Nanobody substitutions against TRM112-like protein

The target is the multifunctional methyltransferase subunit TRM112-like protein from Protostomia.

Target sequence: MKLLTHNMLTSNIIKGVTKGFPLKIVAKKVEVKEVDYNAAFIIKTLSRVDWPALHQAAIEVGHGEELPDELGEDFKENDTLLKKIHNALLQVEVIDGDLVCPESGRTFPISNGIPNMLLLEHEVGN

Starting nanobody, numbered sequentially along the chain: QVQLQESGGGLVQAGGSLRLSCAASGNILGFRNLGWYRQAPGKEREFVAAIFGDFVEQYADSVKGRFTISRDNAKNTVYLQMNSLKPEDTAVYYCASQNAGYWGQGTQVTVSS

Predicted structure:
Amino acid sequence: MKLLTHNMLTSNIIKGVTKGFPLKIVAKKVEVKEVDYNAAFIIKTLSRVDWPALHQAAIEVGHGEELPDELGEDFKENDTLLKKIHNALLQVEVIDGDLVCPESGRTFPISNGIPNMLLLEHEVGN
Amino acid sequence: QVQLQESGGGLVQAGGSLRLSCAASGNILGFRNLGWYRQAPGKEREFVAAIFGDFVEQYADSVKGRFTISRDNAKNTVYLQMNSLKPEDTAVYYCASQNAGYWGQGTQVTVSS
């Protein structure tokens, strides 16, 4: 699971859940996989990303140490920062672990880098 | 309520191509994250590809570079373009909503050598 993917996941479809974002990450295996760098893609993608959730996810998987708490508006001119964001967003992958709903505690497995967010019919509501 | 309908399956020769479609209807809240899974007889259902939000794509290693997932939000439809098909790609292909827990009925893909 890429951390960009994690930023798109919620558990709000669970019956009675309204605060199912971000999901907690319990990483068992994390790898860094090469992805071609594209600064324009990173800049565009960051406008669609919740930065606090990305920063917290990077910390939870041991790759948050070089990310700032807040993303300043001048980040587009900081090539060193953009490369760190590229690594965290696209190259860090959770291979095995769990995602946890922060409200209900419902767990979802990550296996071979793939999150399984599937629920039983009686678990879905609202 | 969400309904998913797969189409575009069939018989194809090895090295051939197919395009699967997954049309979604009903409550669209569950269509943000759509994926394709496949199941061969006597095997567990395995992940193939997913699209998260409008643009984040993920692939199983076995299909990477051969398969492409895409979506048309105007039609509430997700596509799986399958190129360079192999006999081991033979399975029933299911569309699924990751966030809503809904599955389609499946479409058969058979790749002959």

All structures and binding changes here come from computation, not from experiment.

1. The first mutant is p.Phe52Leu/p.Asn99Leu. In the binder, Phe52 (CDR2) rests on target Thr5, Met8 and Leu9, while Asn99 (CDR3) grazes target Thr10, Ile13 and Met117. Predicted binding is weaker, so the starting design remains the template. No reliable pose emerges. Leucine may cover this patch less well than a ring, but either substitution could be responsible.

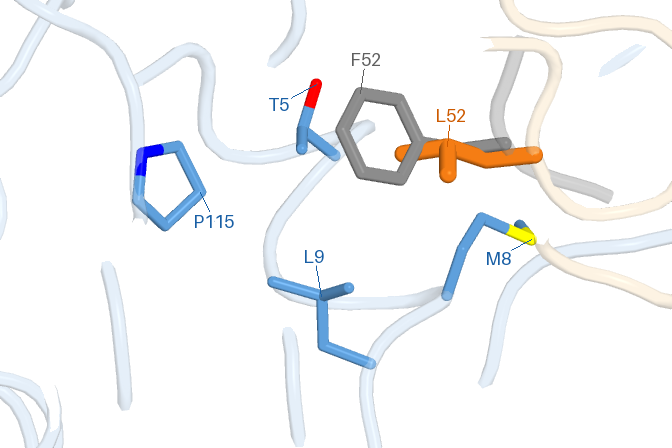
The p.Phe52Leu site, with the old side chain gray, the new one orange, and target Thr5, Met8, Leu9 and Pro115 blue. Here and below, any dashes link polar atoms that lie close in one sampled model; the text counts only contacts that most of the models share.

2. Next is p.Asn33Tyr/p.Phe55Gln/p.Asn99Val. Binder Phe55 (CDR2) lies against target Leu4, Met8, Thr45 and Arg48; Asn33 (CDR1) skims target Met8 and Leu9, and binder Asn99 makes only light contact. The combination is expected to reduce affinity. Its placement is uncertain, though losing the nonpolar ring is a plausible cost.

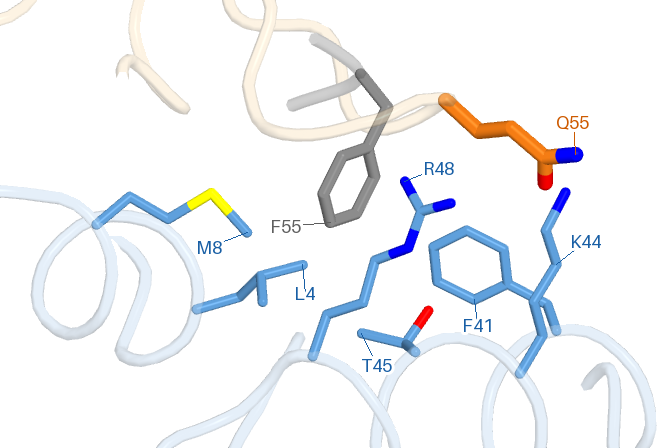
The p.Phe55Gln site with target Leu4, Met8, Thr45 and Arg48.

3. In p.Phe55Leu/p.Gln98Arg, the same ring changes along with CDR3 Gln98, which leans on target Met117. Predicted binding is much weaker, with no dependable pose. A smaller side chain at 55, a charge beside methionine, or both may be to blame.

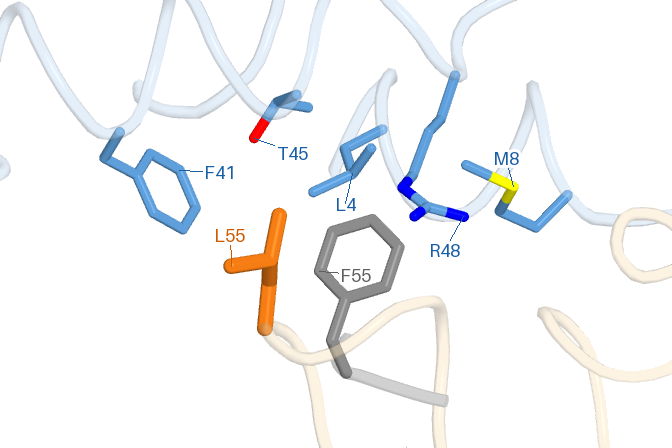
The p.Phe55Leu site among target Leu4, Met8, Thr45 and Arg48.

4. The pair p.Val56Tyr/p.Gly101Ile alters CDR2 Val56, which contacts target Leu4 and Thr5, and CDR3 Gly101, which brushes target Leu118 and Leu119. It is predicted to be harmful. The complex cannot be modelled confidently; since both substitutions add bulk, crowding is one possibility.

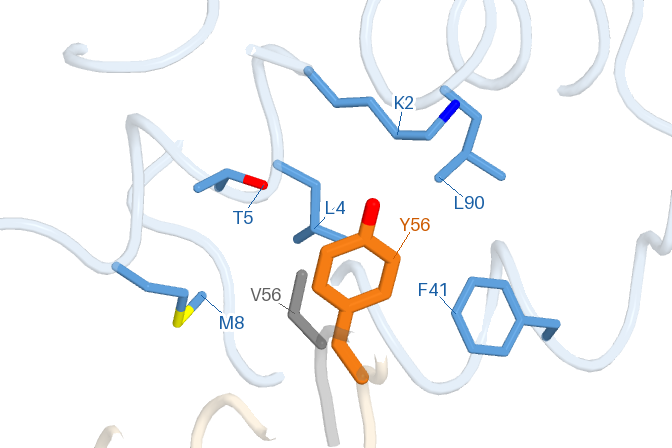
The p.Val56Tyr site near target Leu4, Thr5 and Met8.

5. With p.Arg32Phe/p.Phe52Gln/p.Tyr102Phe, the ring on target Thr5, Met8 and Leu9 becomes an amide. Binder Arg32 (CDR1) and Tyr102 (CDR3) have no consistent partners. Affinity is expected to fall, and the pose is unresolved. Glutamine probably suits this largely nonpolar patch poorly, though it is not tested alone.

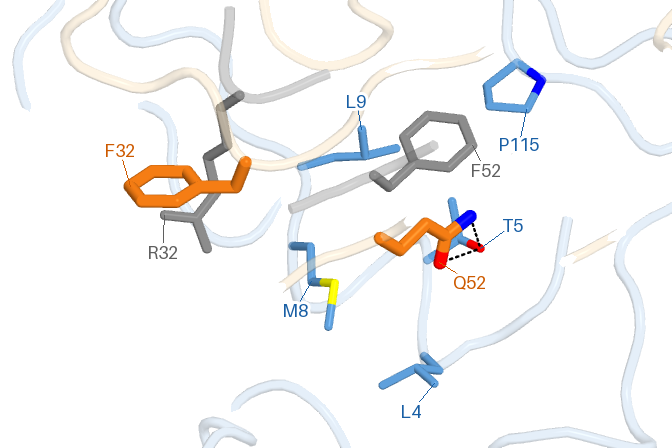
The p.Phe52Gln/p.Arg32Phe sites with target Thr5, Met8 and Leu9.

6. The single substitution p.Phe52Tyr adds a hydroxyl to that ring on target Thr5, Met8 and Leu9. Predicted binding is stronger, and this becomes the template. Tyrosine keeps those contacts and reaches target Pro115, while binder Asp54 loses its salt bridge to target Arg48. The patch seems to favor a ring with a polar tip, although no hydrogen bond appears to explain why.

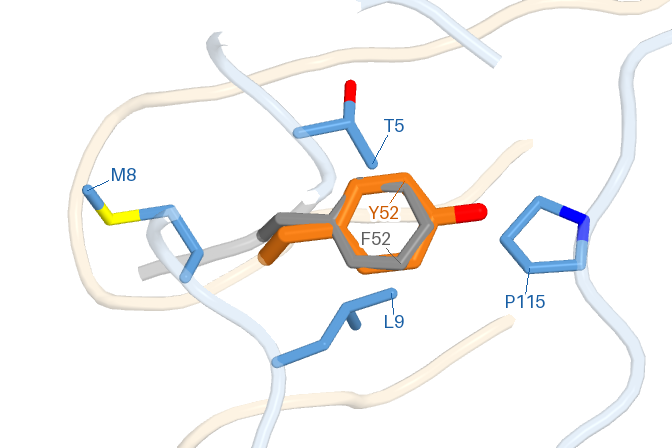
The p.Phe52Tyr site beside target Thr5, Met8, Leu9 and Pro115.

7. In p.Tyr52Ser, serine replaces the tyrosine covering target Thr5, Met8, Leu9 and Pro115. This is expected to reduce affinity sharply. No trustworthy pose results, and a hydroxyl without the ring's broad surface is apparently insufficient.

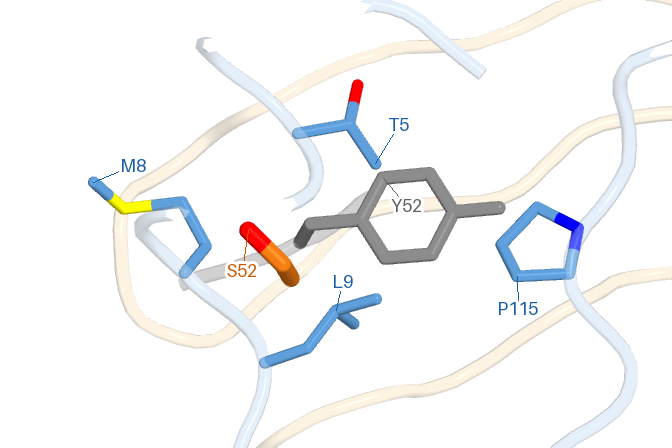
The p.Tyr52Ser mutant overlaid on the template's pose, with target Thr5, Met8, Leu9 and Pro115.

8. The mutant p.Arg32Ser/p.Gly53Ser/p.Phe55Leu changes two residues that graze target Met8, plus the ring on target Leu4, Met8 and Arg48. Predicted binding is weaker. Binder Ser32 has no steady partner, and Leu55 keeps the ring's neighbors. Target Arg48 gains a hydrogen bond from binder Ser53 and a salt bridge from Asp54, and binder Tyr37 meets target Leu118. However, binder Tyr52 and Val56 both leave target Met8, and Tyr52 also leaves target Pro115. That lost packing may outweigh the gains.

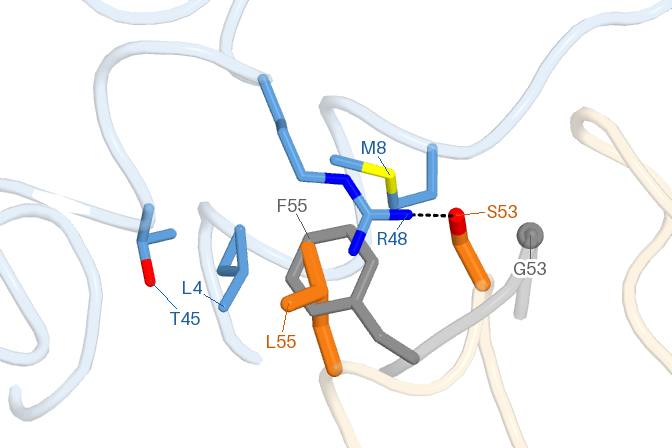
The p.Phe55Leu/p.Gly53Ser sites with target Leu4, Met8, Thr45 and Arg48.

9. In p.Arg32Lys/p.Asn99Gly, the outgoing arginine brushes target Met8, and the asparagine hydrogen-bonds to the backbone of target Thr10. The pair is predicted to be helpful and joins Tyr52 in the template. Lys32 has no stable contact, and Gly99 only skims target Met117, Leu118 and Leu119, so the contacts leave the gain unexplained.

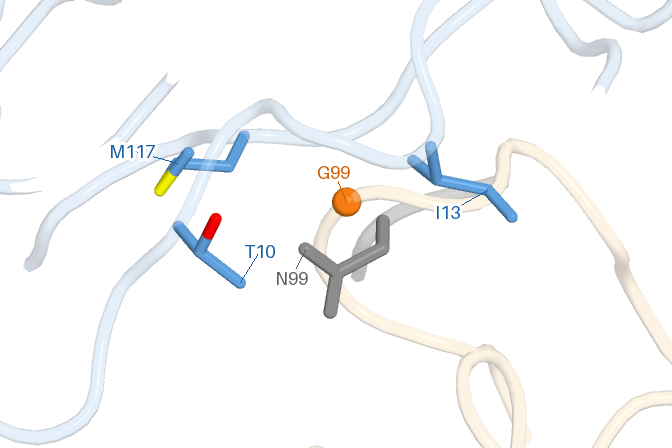
The p.Asn99Gly site near target Thr10, Ile13 and Met117.

10. The substitution p.Gln58Met replaces a CDR2 residue that hydrogen-bonds to the backbone of target Gly113 and rests on Ile114. It is expected to reduce affinity. Methionine lies against target Ile114 and Pro115 but cannot donate that hydrogen bond, which is the likely cost.

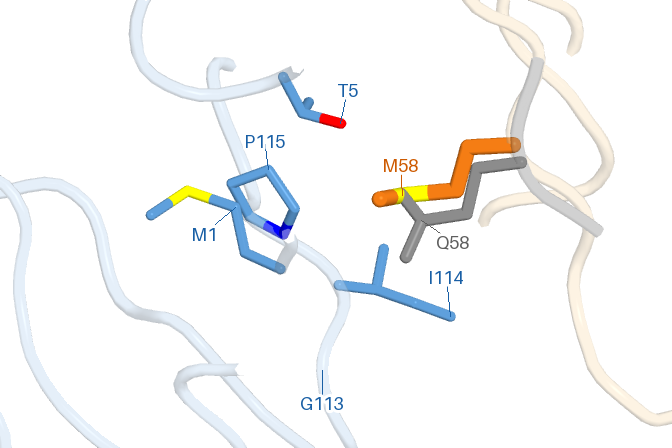
The p.Gln58Met site beside target Gly113, Ile114 and Pro115.

11. Next door, p.Glu57Thr changes a CDR2 residue with no regular target partner. It is predicted to be harmless, leaving binding about the same, and is not carried forward. Threonine makes no lasting contact either, which probably explains the indifference.

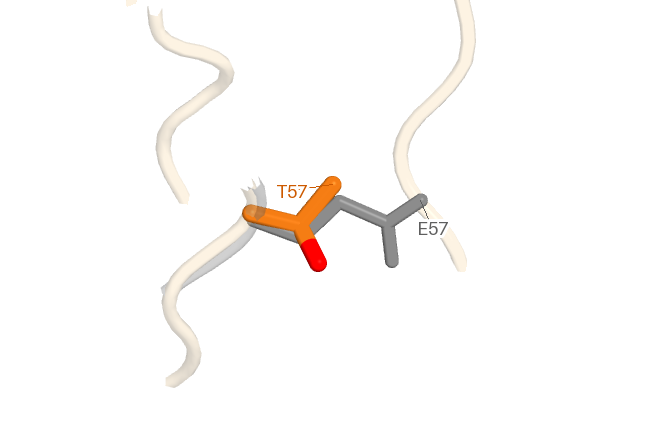
The p.Glu57Thr site, with no target residue close enough to draw.

12. Here p.Phe55Gln comes alone, replacing the ring against target Leu4, Met8, Thr45 and Arg48. Predicted binding is far weaker. No reliable pose is found, but the result suggests that these helical residues need a broad nonpolar face, which a flexible amide lacks.

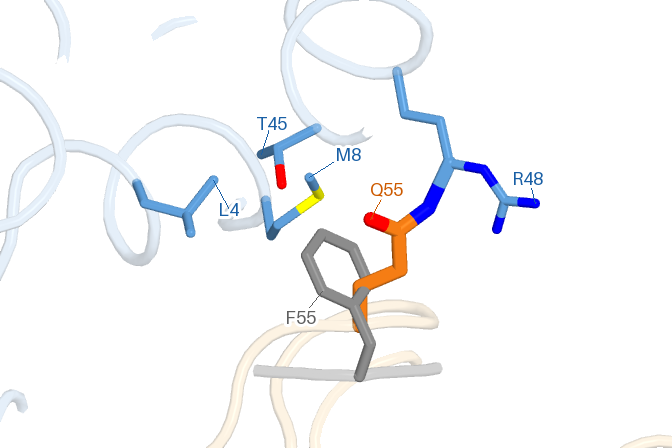
The p.Phe55Gln site among target Leu4, Met8, Thr45 and Arg48.

13. The mutant p.Asn27Tyr/p.Leu29Pro/p.Tyr102Gln alters two CDR1 residues that graze target Ile13, with Asn27 also near target Asn126. Binder Tyr102 rests on target Val124. The set is expected to enhance affinity and enters the template. Pro29 settles against target Ile13, Tyr27 has no steady partner, and Gln102 brushes target Glu121. Binder Ala96 gains packing with target Leu118, and binder Gln98 with target Met117 and Leu119. CDR3 may sit better, though no single substitution can be credited.

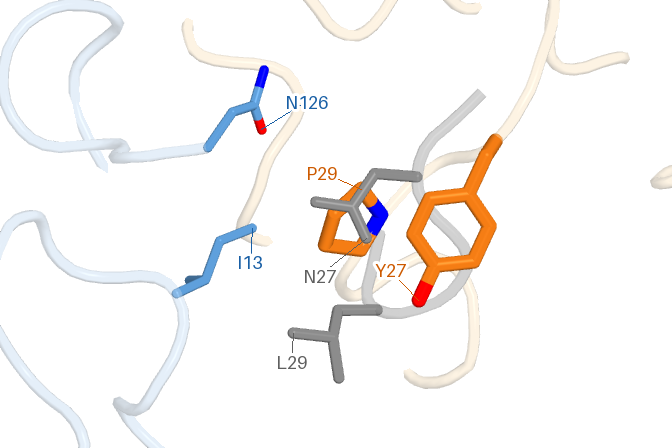
The p.Leu29Pro/p.Asn27Tyr sites with target Ile13 and Asn126.

14. In p.Tyr27Asn/p.Pro29Leu/p.Phe31Ile, two CDR1 positions revert and a third changes. Of the outgoing residues, only Pro29 holds a contact, with target Ile13. Predicted binding is stronger, making this the template. Asn27 now lies against target Ile13 and Leu29 against target Asn12, while binder Gln1 gains a backbone hydrogen bond to target Asn126. Ile31 has no consistent contact, so the combination may work by rearranging the loop.

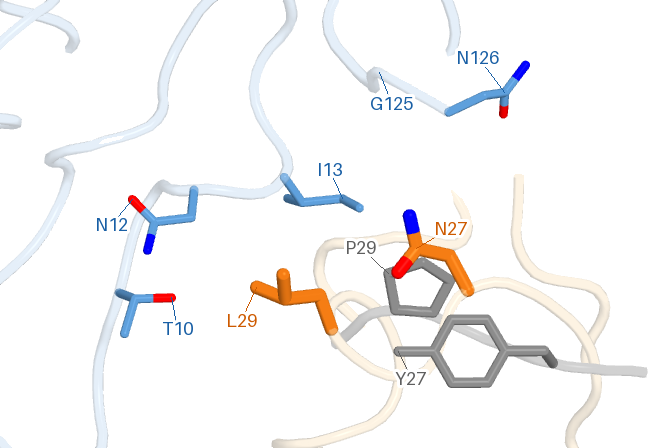
The p.Pro29Leu/p.Tyr27Asn sites near target Asn12, Ile13 and Asn126.

15. With p.Gln98Ala, the residue replaced touches target Ile13, Met117 and Leu119 and hydrogen-bonds to the Met117 backbone. The change is predicted to be harmful. Alanine only grazes target Ile13, Met117 and Leu118, and binder Gln1 loses its bond to target Asn126. Glutamine's reach and amide probably both matter here.

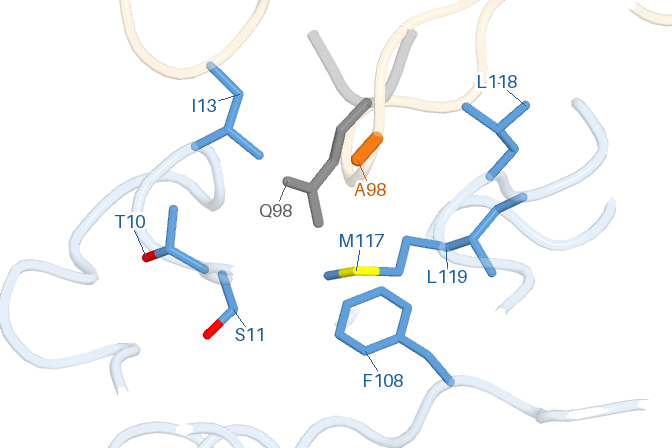
The p.Gln98Ala site with target Ile13, Met117, Leu118 and Leu119.

16. The mutant p.Leu29Phe/p.Asp54Leu/p.Phe55Tyr changes the leucine on target Asn12, an unengaged aspartate, and the ring on target Leu4, Met8, Thr45 and Arg48. It is expected to reduce affinity greatly. Phe29 contacts target Asn12 and Ile13, and Leu54 skims target Arg48. Tyr55 meets target Phe41 and Arg48 but leaves Leu4, Met8 and Thr45. Binder Gln1, Val56 and Gln98 lose target Asn126, Thr5 and Ile13, respectively. The hydroxyl may displace the ring, although the other substitutions could contribute.

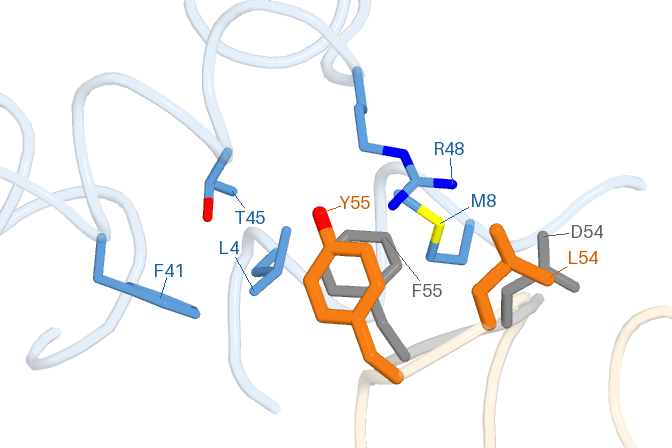
The p.Phe55Tyr/p.Asp54Leu sites with target Leu4, Met8, Phe41 and Arg48.

17. The pair p.Lys32Arg/p.Tyr52Phe restores two starting residues. In the template, Lys32 hydrogen-bonds to the backbone of target Met8, and Tyr52 covers target Thr5, Met8 and Leu9. Predicted binding is much weaker. Arg32 finds no steady partner, and binder Gln1 loses target Asn126. Phe52 keeps tyrosine's contacts and adds target Pro115, so touching that proline does not by itself explain a benefit. The missing lysine bond may matter, but its effect cannot be separated from the hydroxyl's.

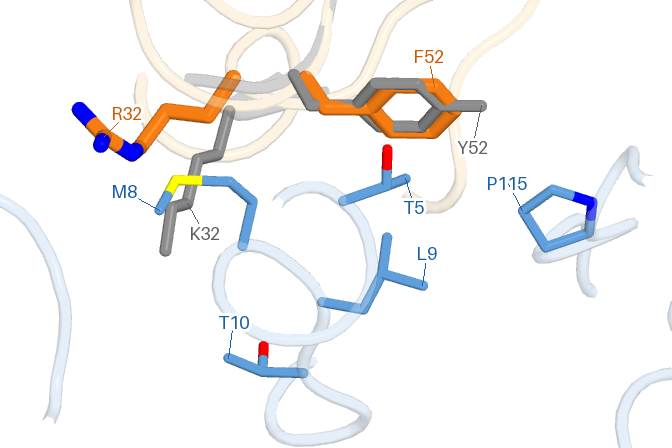
The p.Tyr52Phe/p.Lys32Arg sites beside target Thr5, Met8, Leu9 and Pro115.

The best design is mutant 14, whose predicted binding is far stronger than the starting nanobody's and whose interface is modelled with confidence. It carries p.Phe31Ile/p.Arg32Lys/p.Phe52Tyr/p.Asn99Gly/p.Tyr102Gln.

Final sequence: QVQLQESGGGLVQAGGSLRLSCAASGNILGIKNLGWYRQAPGKEREFVAAIYGDFVEQYADSVKGRFTISRDNAKNTVYLQMNSLKPEDTAVYYCASQGAGQWGQGTQVTVSS

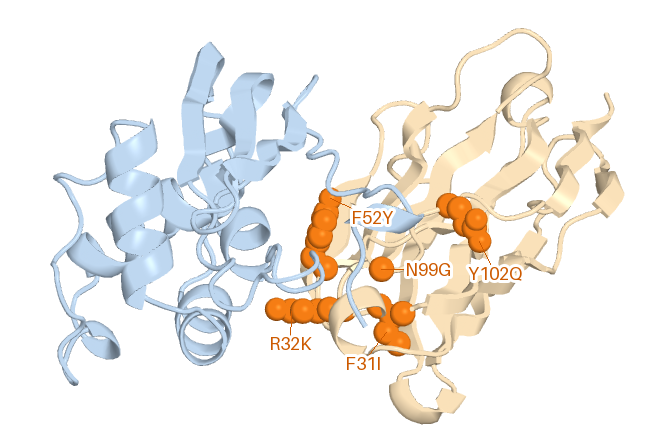
The final complex, with the target pale blue, the binder pale orange, and side chains that differ from the start as orange spheres.

Against the target surface around Leu4, Thr5, Met8 and Leu9, the predictions favor a mostly nonpolar CDR2 face made of binder Tyr52, Phe55 and Val56. Further packing comes from binder Phe47 on target Ile114, binder Ala96 and Trp103 on target Leu118, and CDR1 on target Asn12 and Ile13.

They also favor polar side chains that reach the target's backbone. Single substitutions support binder Gln58, bonded to target Gly113, and binder Gln98, bonded to target Met117. Binder Lys32 and Asn33 likewise bond to target Met8, but they change only in combinations, as do positions 31, 99 and 102, so their individual value is less certain.

The predictions argue against small or flexible polar replacements for the rings at 52 and 55, and against removing the amides at 58 and 98. More tentatively, they disfavor leucine at either ring position, tyrosine at 55, and added bulk at 56 and 101 together.